User: How can a small helical binder grip a surface where greasy methionine and leucine side chains lie among lysines and a polar tail? The target is a DUF4878 domain-containing protein from Puia.

Target: MIKKFLLPATLLLLAACNNSQSFKKAEDAQDAGREFIRASLDGNYEKASFYLYPDSTNKMMFAKWKKDYDNMNPNEKQKYKDADILVFDSHPVNDSVASFTYANSYKKDTTTIRIMRVNGDWLVDLKEILNNRH

Starting 70-residue minibinder: NDEEEDEEDLEMIEEFMEFLERLLERLQELLDSGNPDPRIIDFILELMRWAIRQIRKIIRRMRRRARRRQ

Predicted complex (target, then binder):
């Protein structure tokens, strides 16, 4: 077993066993959205992944976001860390799904994500980004 | 070992290929809608380019591993 922890180019494929114990479960859909987005803006991708619905598409989209962040210079990262979360809309779609529309105060690109309730846990589904209209 | 690493790399390539197929399907749906949001199209294209780059990186490291075996 030469390099199991060093071989995966995408840490997300093997990260299922890390860290879930060190983070607090979201209290509701809005909390899940805010925790995910704040952790992502702070570059804490371990914490952000705790709030991510872990299907393959979400993992791929998330891995790209992490890679983009890791490639940023420190000044750019600091602008994301200093950014506020601007919530424009947050509402239930049904008992298991909420819609969450936001931007960060640095880039101000409006994005809609879904928050899904899975086994009592509220988790972020990034796939709705692929469906968004203004 | 190298065979296990190659199998893991091939699995990752398959996952990126499935991701690309999903993105192509979504792109086709948007284009068929008659009023696609260009920001969403640009985002899908960015994801696709990134996925292709990941596949190329995986192939390159598999080739390096194969060359080390001589």
């Amino acid at each position: 077993m030469i390099k199991k922890f060093l071989l995966p180019a995408t840490l997300l494929l093997l990260a299922a066993c890390n860290n879930s114990q060190s983070f607090k479960k979201a209290e509701d859909a809005q909390d899940a959205g805010r925790e995910f987005i704040r952790a992502s803006l702070d570059g804490n991708y371990e914490k952000a992944s705790f709030y991510l619905y872990p299907d393959s598409t979400n993992k791929m989209m998330f891995a790209k976001w992490k890679k983009d962040y890791d490639n940023m210079n420190p000044n750019e990262k600091q602008k994301y860390k200093d950014a506020d979360i601007l919530v424009f809309d947050s509402h239930p779609v049904n008992d298991s799904v909420a819609s969450f529309t936001y931007a960060n105060s640095y880039k101000k690109d409006t994005t809609t994500i879904r928050i899904m309730r899975v086994n009592g846990d509220w988790l972020v589904d990034l796939k709705e980004i692929l469906n968004n209209r203004h | 070992n190298d065979e296990e690493e190659d199998e893991e790399d091939l699995e990752m390539i398959e996952e990126f290929m499935e991701f690309l197929e999903r993105l192509l399907e979504r792109l086709q749906e948007l284009l068929d809608s008659g009023n696609p949001d260009p920001r969403i199209i640009d985002f899908i294209l960015e994801l696709m380019r990134w996925a292709i780059r990941q596949i190329r990186k995986i192939i390159r490291r598999m080739r390096r591993r194969a060359r080390r075996r001589q």

Advisor: It has to cover nonpolar surface without stranding polar groups away from water. All structures and binding effects here are computed, not measured. I mark target residues as such; the rest are the binder's. Each round modifies the template, the best design so far.

User: Is the aspartate 37 to asparagine variant a stronger binder than the start?

Advisor: Yes, it is predicted to be stronger, and becomes the template. Asp37, in the loop between the helices, only grazes target Asn132 and Arg133. Neutral Asn37 hydrogen-bonds to the backbone of target Arg133, and Arg39 gains a bond to that of target His134. An amide both donates and accepts hydrogen bonds, which may suit this tail.

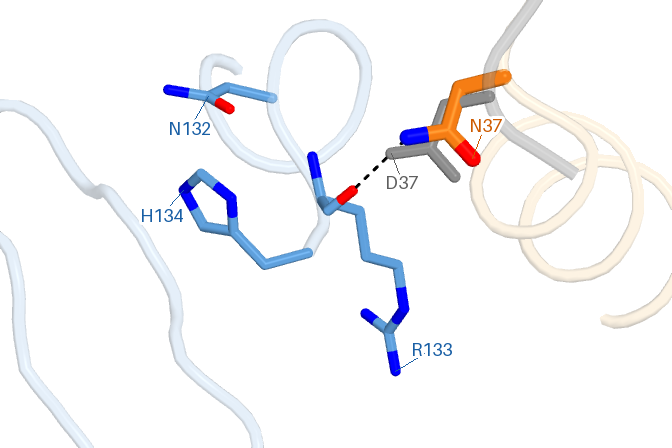
Aspartate 37 (gray) to asparagine (orange), with target Asn132, Arg133 and His134 (blue). Here and below, any dashes link polar atoms that lie close in one sampled model; the text follows the consensus of the predictions, so the two can differ.

User: What do arginine 22 to glutamine, asparagine 37 to leucine and arginine 39 to glutamate do to binding?

Advisor: They greatly weaken predicted binding, leaving no reliable pose. Arg22 hardly reaches target Thr57, but Asn37 and Arg39 both hold the tail's backbone, so replacing them plausibly releases it.

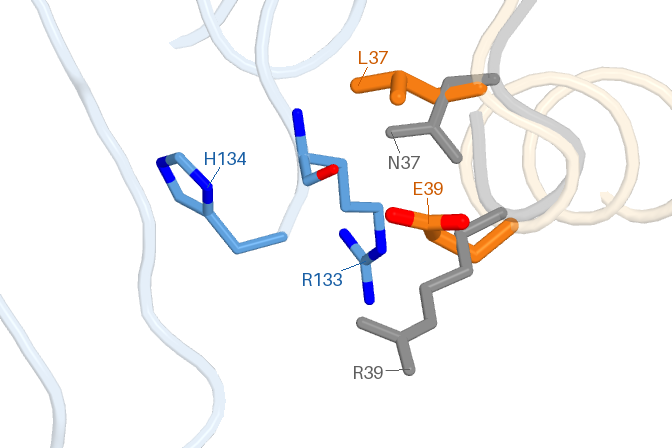
Arginine 39 to glutamate and asparagine 37 to leucine, overlaid on the template's pose, with target Arg133 and His134.

User: Would arginine 26 to lysine with isoleucine 40 to leucine bind less well than the template?

Advisor: No, it is expected to bind better, and both substitutions carry forward. On helix 1, Lys26 keeps the hydrogen bond to target Asn131 and rests against target Leu130 instead of bonding to its backbone. On helix 2, Leu40 retains target Leu130, Asn131 and Arg133 but leaves Asn132. Fit may improve, though neither change is isolated.

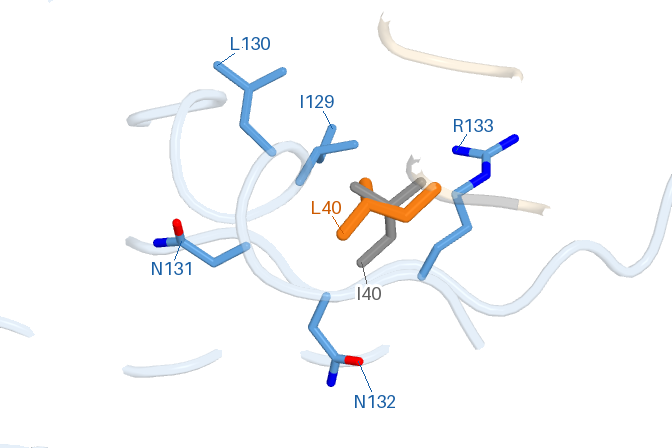
Isoleucine 40 to leucine, with target Ile129 through Arg133.

User: Do glutamate 15 to glutamine, phenylalanine 16 to methionine and phenylalanine 43 to threonine make a stronger binder?

Advisor: No, a far weaker one in the prediction, with no dependable placement. In the template, Phe16 lies against target Met60, which Glu15 skims, and Phe43 spans target Met61, Ile129, Leu130 and Arg133. Threonine is probably too small for that span, although the other substitutions may contribute.

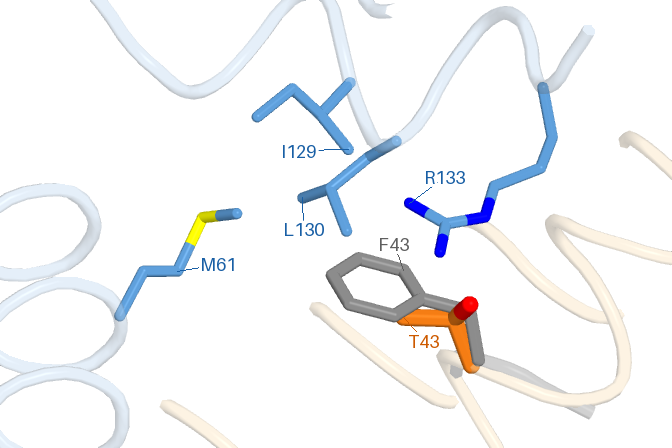
Phenylalanine 43 to threonine, overlaid on the template's pose, with target Met61, Ile129, Leu130 and Arg133.

User: What happens with phenylalanine 19 to tryptophan, asparagine 37 to aspartate and isoleucine 44 to alanine?

Advisor: Modelled binding weakens sharply, and the pose becomes uncertain. This enlarges a ring seated on target Thr57, Met60 and Met61, undoes the helpful loop amide, and trims a side chain near target Leu130. Their separate costs are unclear.

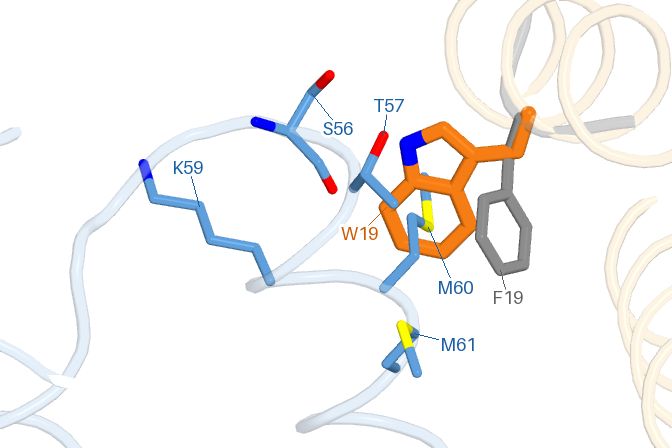
Phenylalanine 19 to tryptophan, overlaid on the template's pose, with target Thr57, Met60 and Met61.

User: Would leucine 31 to isoleucine, tryptophan 50 to phenylalanine and arginine 56 to glutamate make it bind less well?

Advisor: No, it is predicted to bind about as well, so the template stays. Phe50 covers target Ala63 and Lys64, as Trp50 does, and adds Lys67, so the smaller ring seems sufficient. Positions 31 and 56 make no lasting contact.

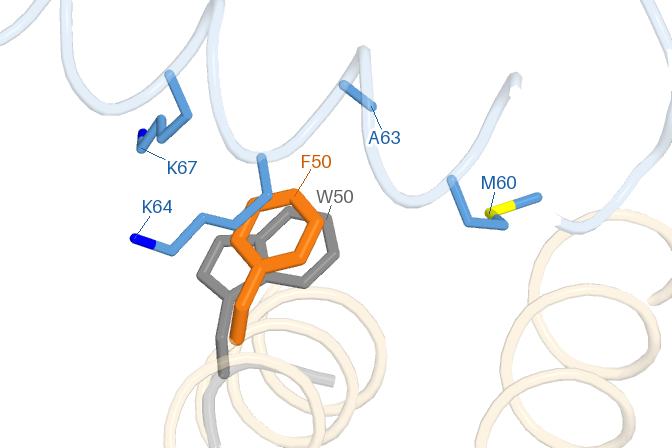
Tryptophan 50 to phenylalanine, with target Ala63, Lys64 and Lys67.

User: Is the variant with asparagine 37 to glutamine and leucine 40 to isoleucine stronger?

Advisor: No, it is computed to be much weaker. The binder shifts: Gln37 bonds to the backbone of target Asn132 instead of Arg133, Ile40 and Leu23 leave target Leu130, and Arg39 loses its backbone bond. Since earlier templates tolerate Ile40, the longer amide may be pulling the interface out of register.

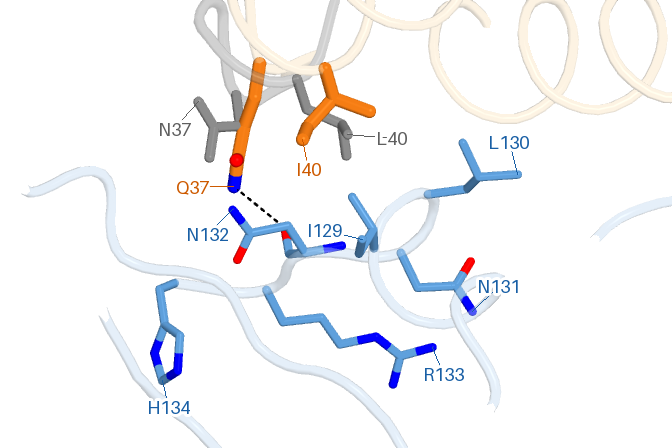
Leucine 40 to isoleucine and asparagine 37 to glutamine, with target Ile129 through His134.

User: What does leucine 47 to isoleucine do to binding?

Advisor: It weakens predicted binding. Either side chain meets target Lys64, but Phe43, one turn away on helix 2, loses target Met61 and Leu130. Branching nearer the backbone may disturb that ring's seating.

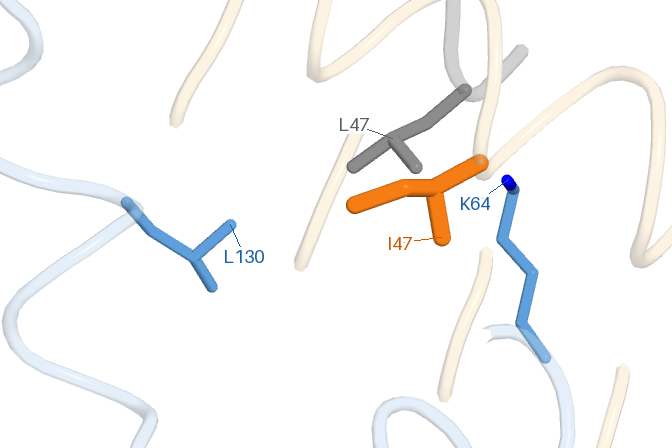
Leucine 47 to isoleucine, with target Lys64 and Leu130.

User: Would arginine 22 to lysine with glutamate 46 to glutamine bind less well?

Advisor: No, about as well by prediction, and neither is kept. Position 22 moves its hydrogen bond from target Thr57 to Ser56, while Gln46 gives up the salt bridge to target Lys64. That bridge appears dispensable, unless the changes offset each other.

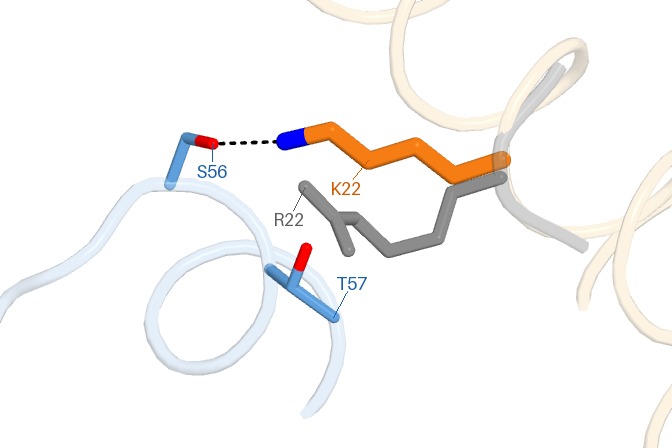
Arginine 22 to lysine, with target Ser56 and Thr57.

User: Do arginine 22 to leucine, phenylalanine 43 to tyrosine and tryptophan 50 to phenylalanine give a stronger binder?

Advisor: Yes, stronger as modelled, and all three enter the template. Leu22 loses the hydrogen bond to target Thr57. Tyr43 keeps target Ile129, Leu130 and Arg133 but leaves Met61. Phe50 adds target Lys67, and Glu15 settles against target Met60. Phe50 appears earlier without a net gain, which hints at the other substitutions or the combination.

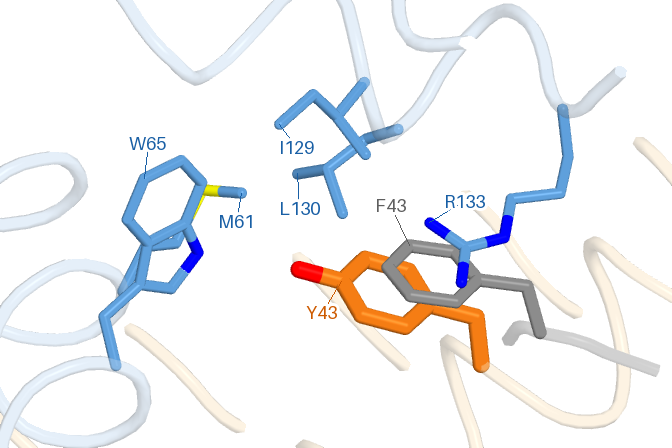
Phenylalanine 43 to tyrosine, with target Met61, Ile129, Leu130 and Arg133.

User: What does phenylalanine 19 to tryptophan do alone?

Advisor: It weakens predicted binding greatly. Trp19 still touches target Thr57, Met60 and Met61, but along helix 1, Glu15 loses target Met60 and Leu23 loses target Leu130. The larger ring may prop its neighbours away.

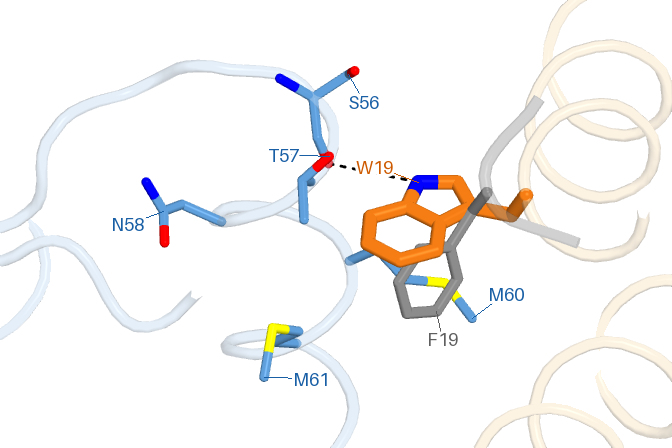
Phenylalanine 19 to tryptophan, with target Thr57, Met60 and Met61.

User: Would leucine 23 to methionine with isoleucine 44 to phenylalanine bind less well?

Advisor: No, it is expected to bind about as well, and the template stands. Met23 keeps target Leu130, and Phe44 engages it more fully than Ile44. Lost contacts with target Met60 and Asn131 may cancel that gain.

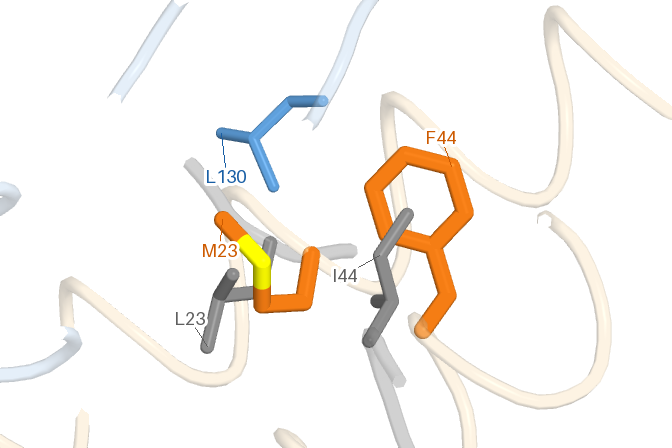
Leucine 23 to methionine and isoleucine 44 to phenylalanine, with target Leu130.

User: Is binding stronger with arginine 39 to phenylalanine, phenylalanine 50 to leucine and arginine 61 to glutamine?

Advisor: No, it is predicted to be far weaker. Phe39 loses arginine's hold on target Arg133 and His134, and Leu50 trades target Ala63, Lys64 and Lys67 for Met60 as the binder moves. Either loss could matter; position 61 stays off the interface.

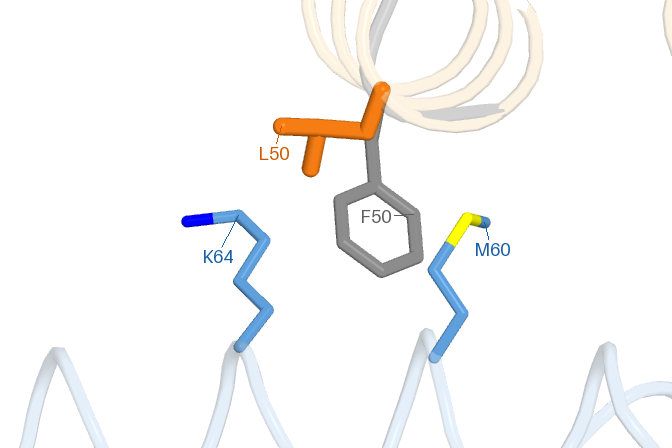
Phenylalanine 50 to leucine, with the template overlaid on the variant's pose, beside target Met60 and Lys64.

User: What do glutamate 14 to arginine, glutamate 15 to leucine and proline 38 to isoleucine do?

Advisor: Nothing notable; computed binding holds steady, and none is adopted. Leu15 lies against target Met60 as Glu15 does, suggesting that this contact needs no charge. Positions 14 and 38 have no stable target partner before or after.

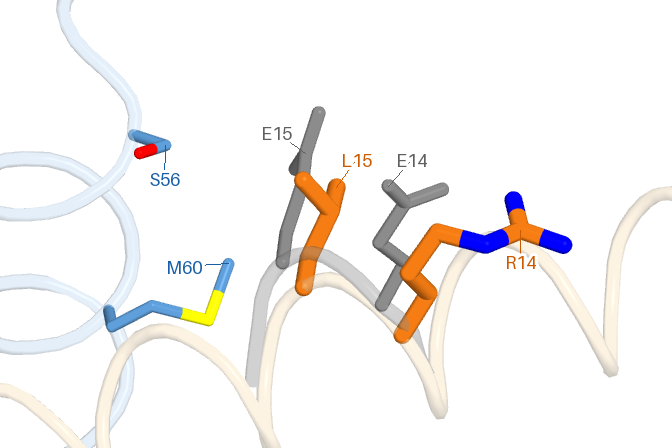
Glutamate 15 to leucine and glutamate 14 to arginine, with target Ser56 and Met60.

User: Would phenylalanine 50 to leucine with arginine 61 to leucine bind less well?

Advisor: Yes, far less well in the prediction. Leu50 again moves to target Met60, helix 1 engages target Ser56, and Asn37 loses its backbone bond. With position 61 still out of contact, both Leu50 rounds suggest that an aromatic ring here keeps the binder aligned.

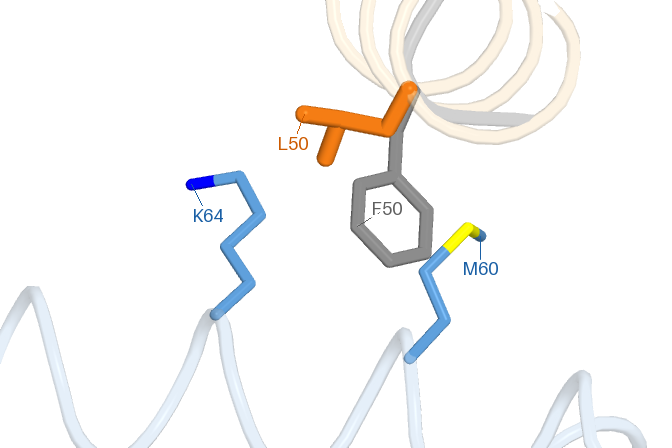
Phenylalanine 50 to leucine, with the template overlaid on the variant's pose, near target Met60 and Lys64.

User: Do leucine 23 to phenylalanine, asparagine 37 to lysine and isoleucine 44 to alanine make a stronger binder?

Advisor: No, a much weaker one as modelled. Phe23 retains target Leu130, but Ala44 no longer brushes it, and Lys37 loses the backbone bond to target Arg133. Helix 2 gains contacts with target Met60 and Met61, apparently too little compensation. Losing Asn37 is a plausible cause, though not isolated here.

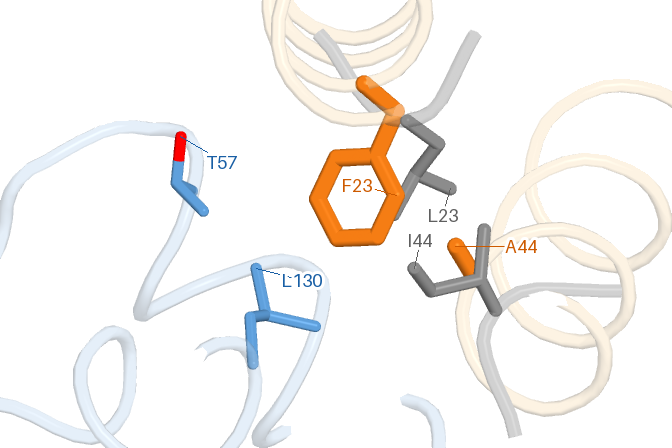
Leucine 23 to phenylalanine and isoleucine 44 to alanine, with target Thr57 and Leu130.

User: What do leucine 40 to tyrosine and arginine 61 to aspartate do to binding?

Advisor: They weaken predicted binding severely. Tyr40 gains backbone hydrogen bonds to target Leu130 and Asn131, yet Leu23 loses target Leu130 and Arg39 its bond to target His134. Tyrosine's bulk probably costs more than its bonds return, although Asp61, while out of contact, also reverses a charge.

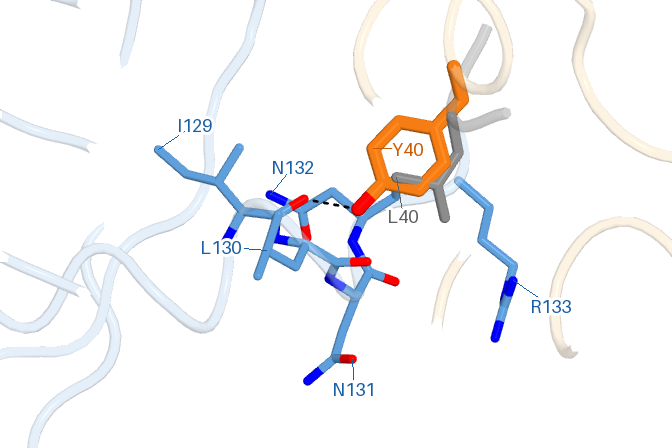
Leucine 40 to tyrosine, with target Ile129 through Arg133.

User: Which design is best overall?

Advisor: The template from round ten, predicted to bind far better than the start, with a confidently modelled interface. It carries Leu22, Lys26, Asn37, Leu40, Tyr43 and Phe50.

Its sequence: NDEEEDEEDLEMIEEFMEFLELLLEKLQELLDSGNPNPRLIDYILELMRFAIRQIRKIIRRMRRRARRRQ

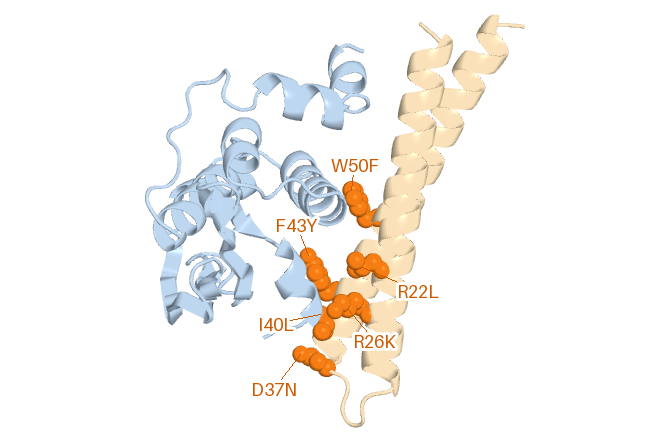
The final complex, with the target pale blue, the binder pale orange and side chains that differ from the start as orange spheres.

User: What does this target want from a binder?

Advisor: The predictions favor closely sized nonpolar and aromatic side chains: Phe16 and Phe19 over the target's methionine patch, Leu23, Leu40 and Tyr43 around target Leu130, and Leu47 with an aromatic residue at 50 against target Lys64. At the polar end, they favor Asn37 and Arg39 bonding to the tail's backbone, with Lys26 reaching target Asn131. Positions 15, 22 and 46 appear more forgiving.

They disfavor tryptophan at 19 and isoleucine at 47, each tested alone. Combined substitutions also argue against replacing Asn37 or Arg39, enlarging Leu40 to tyrosine, or removing the rings at 43 and 50. A new contact seems worth little here if it unseats its neighbours.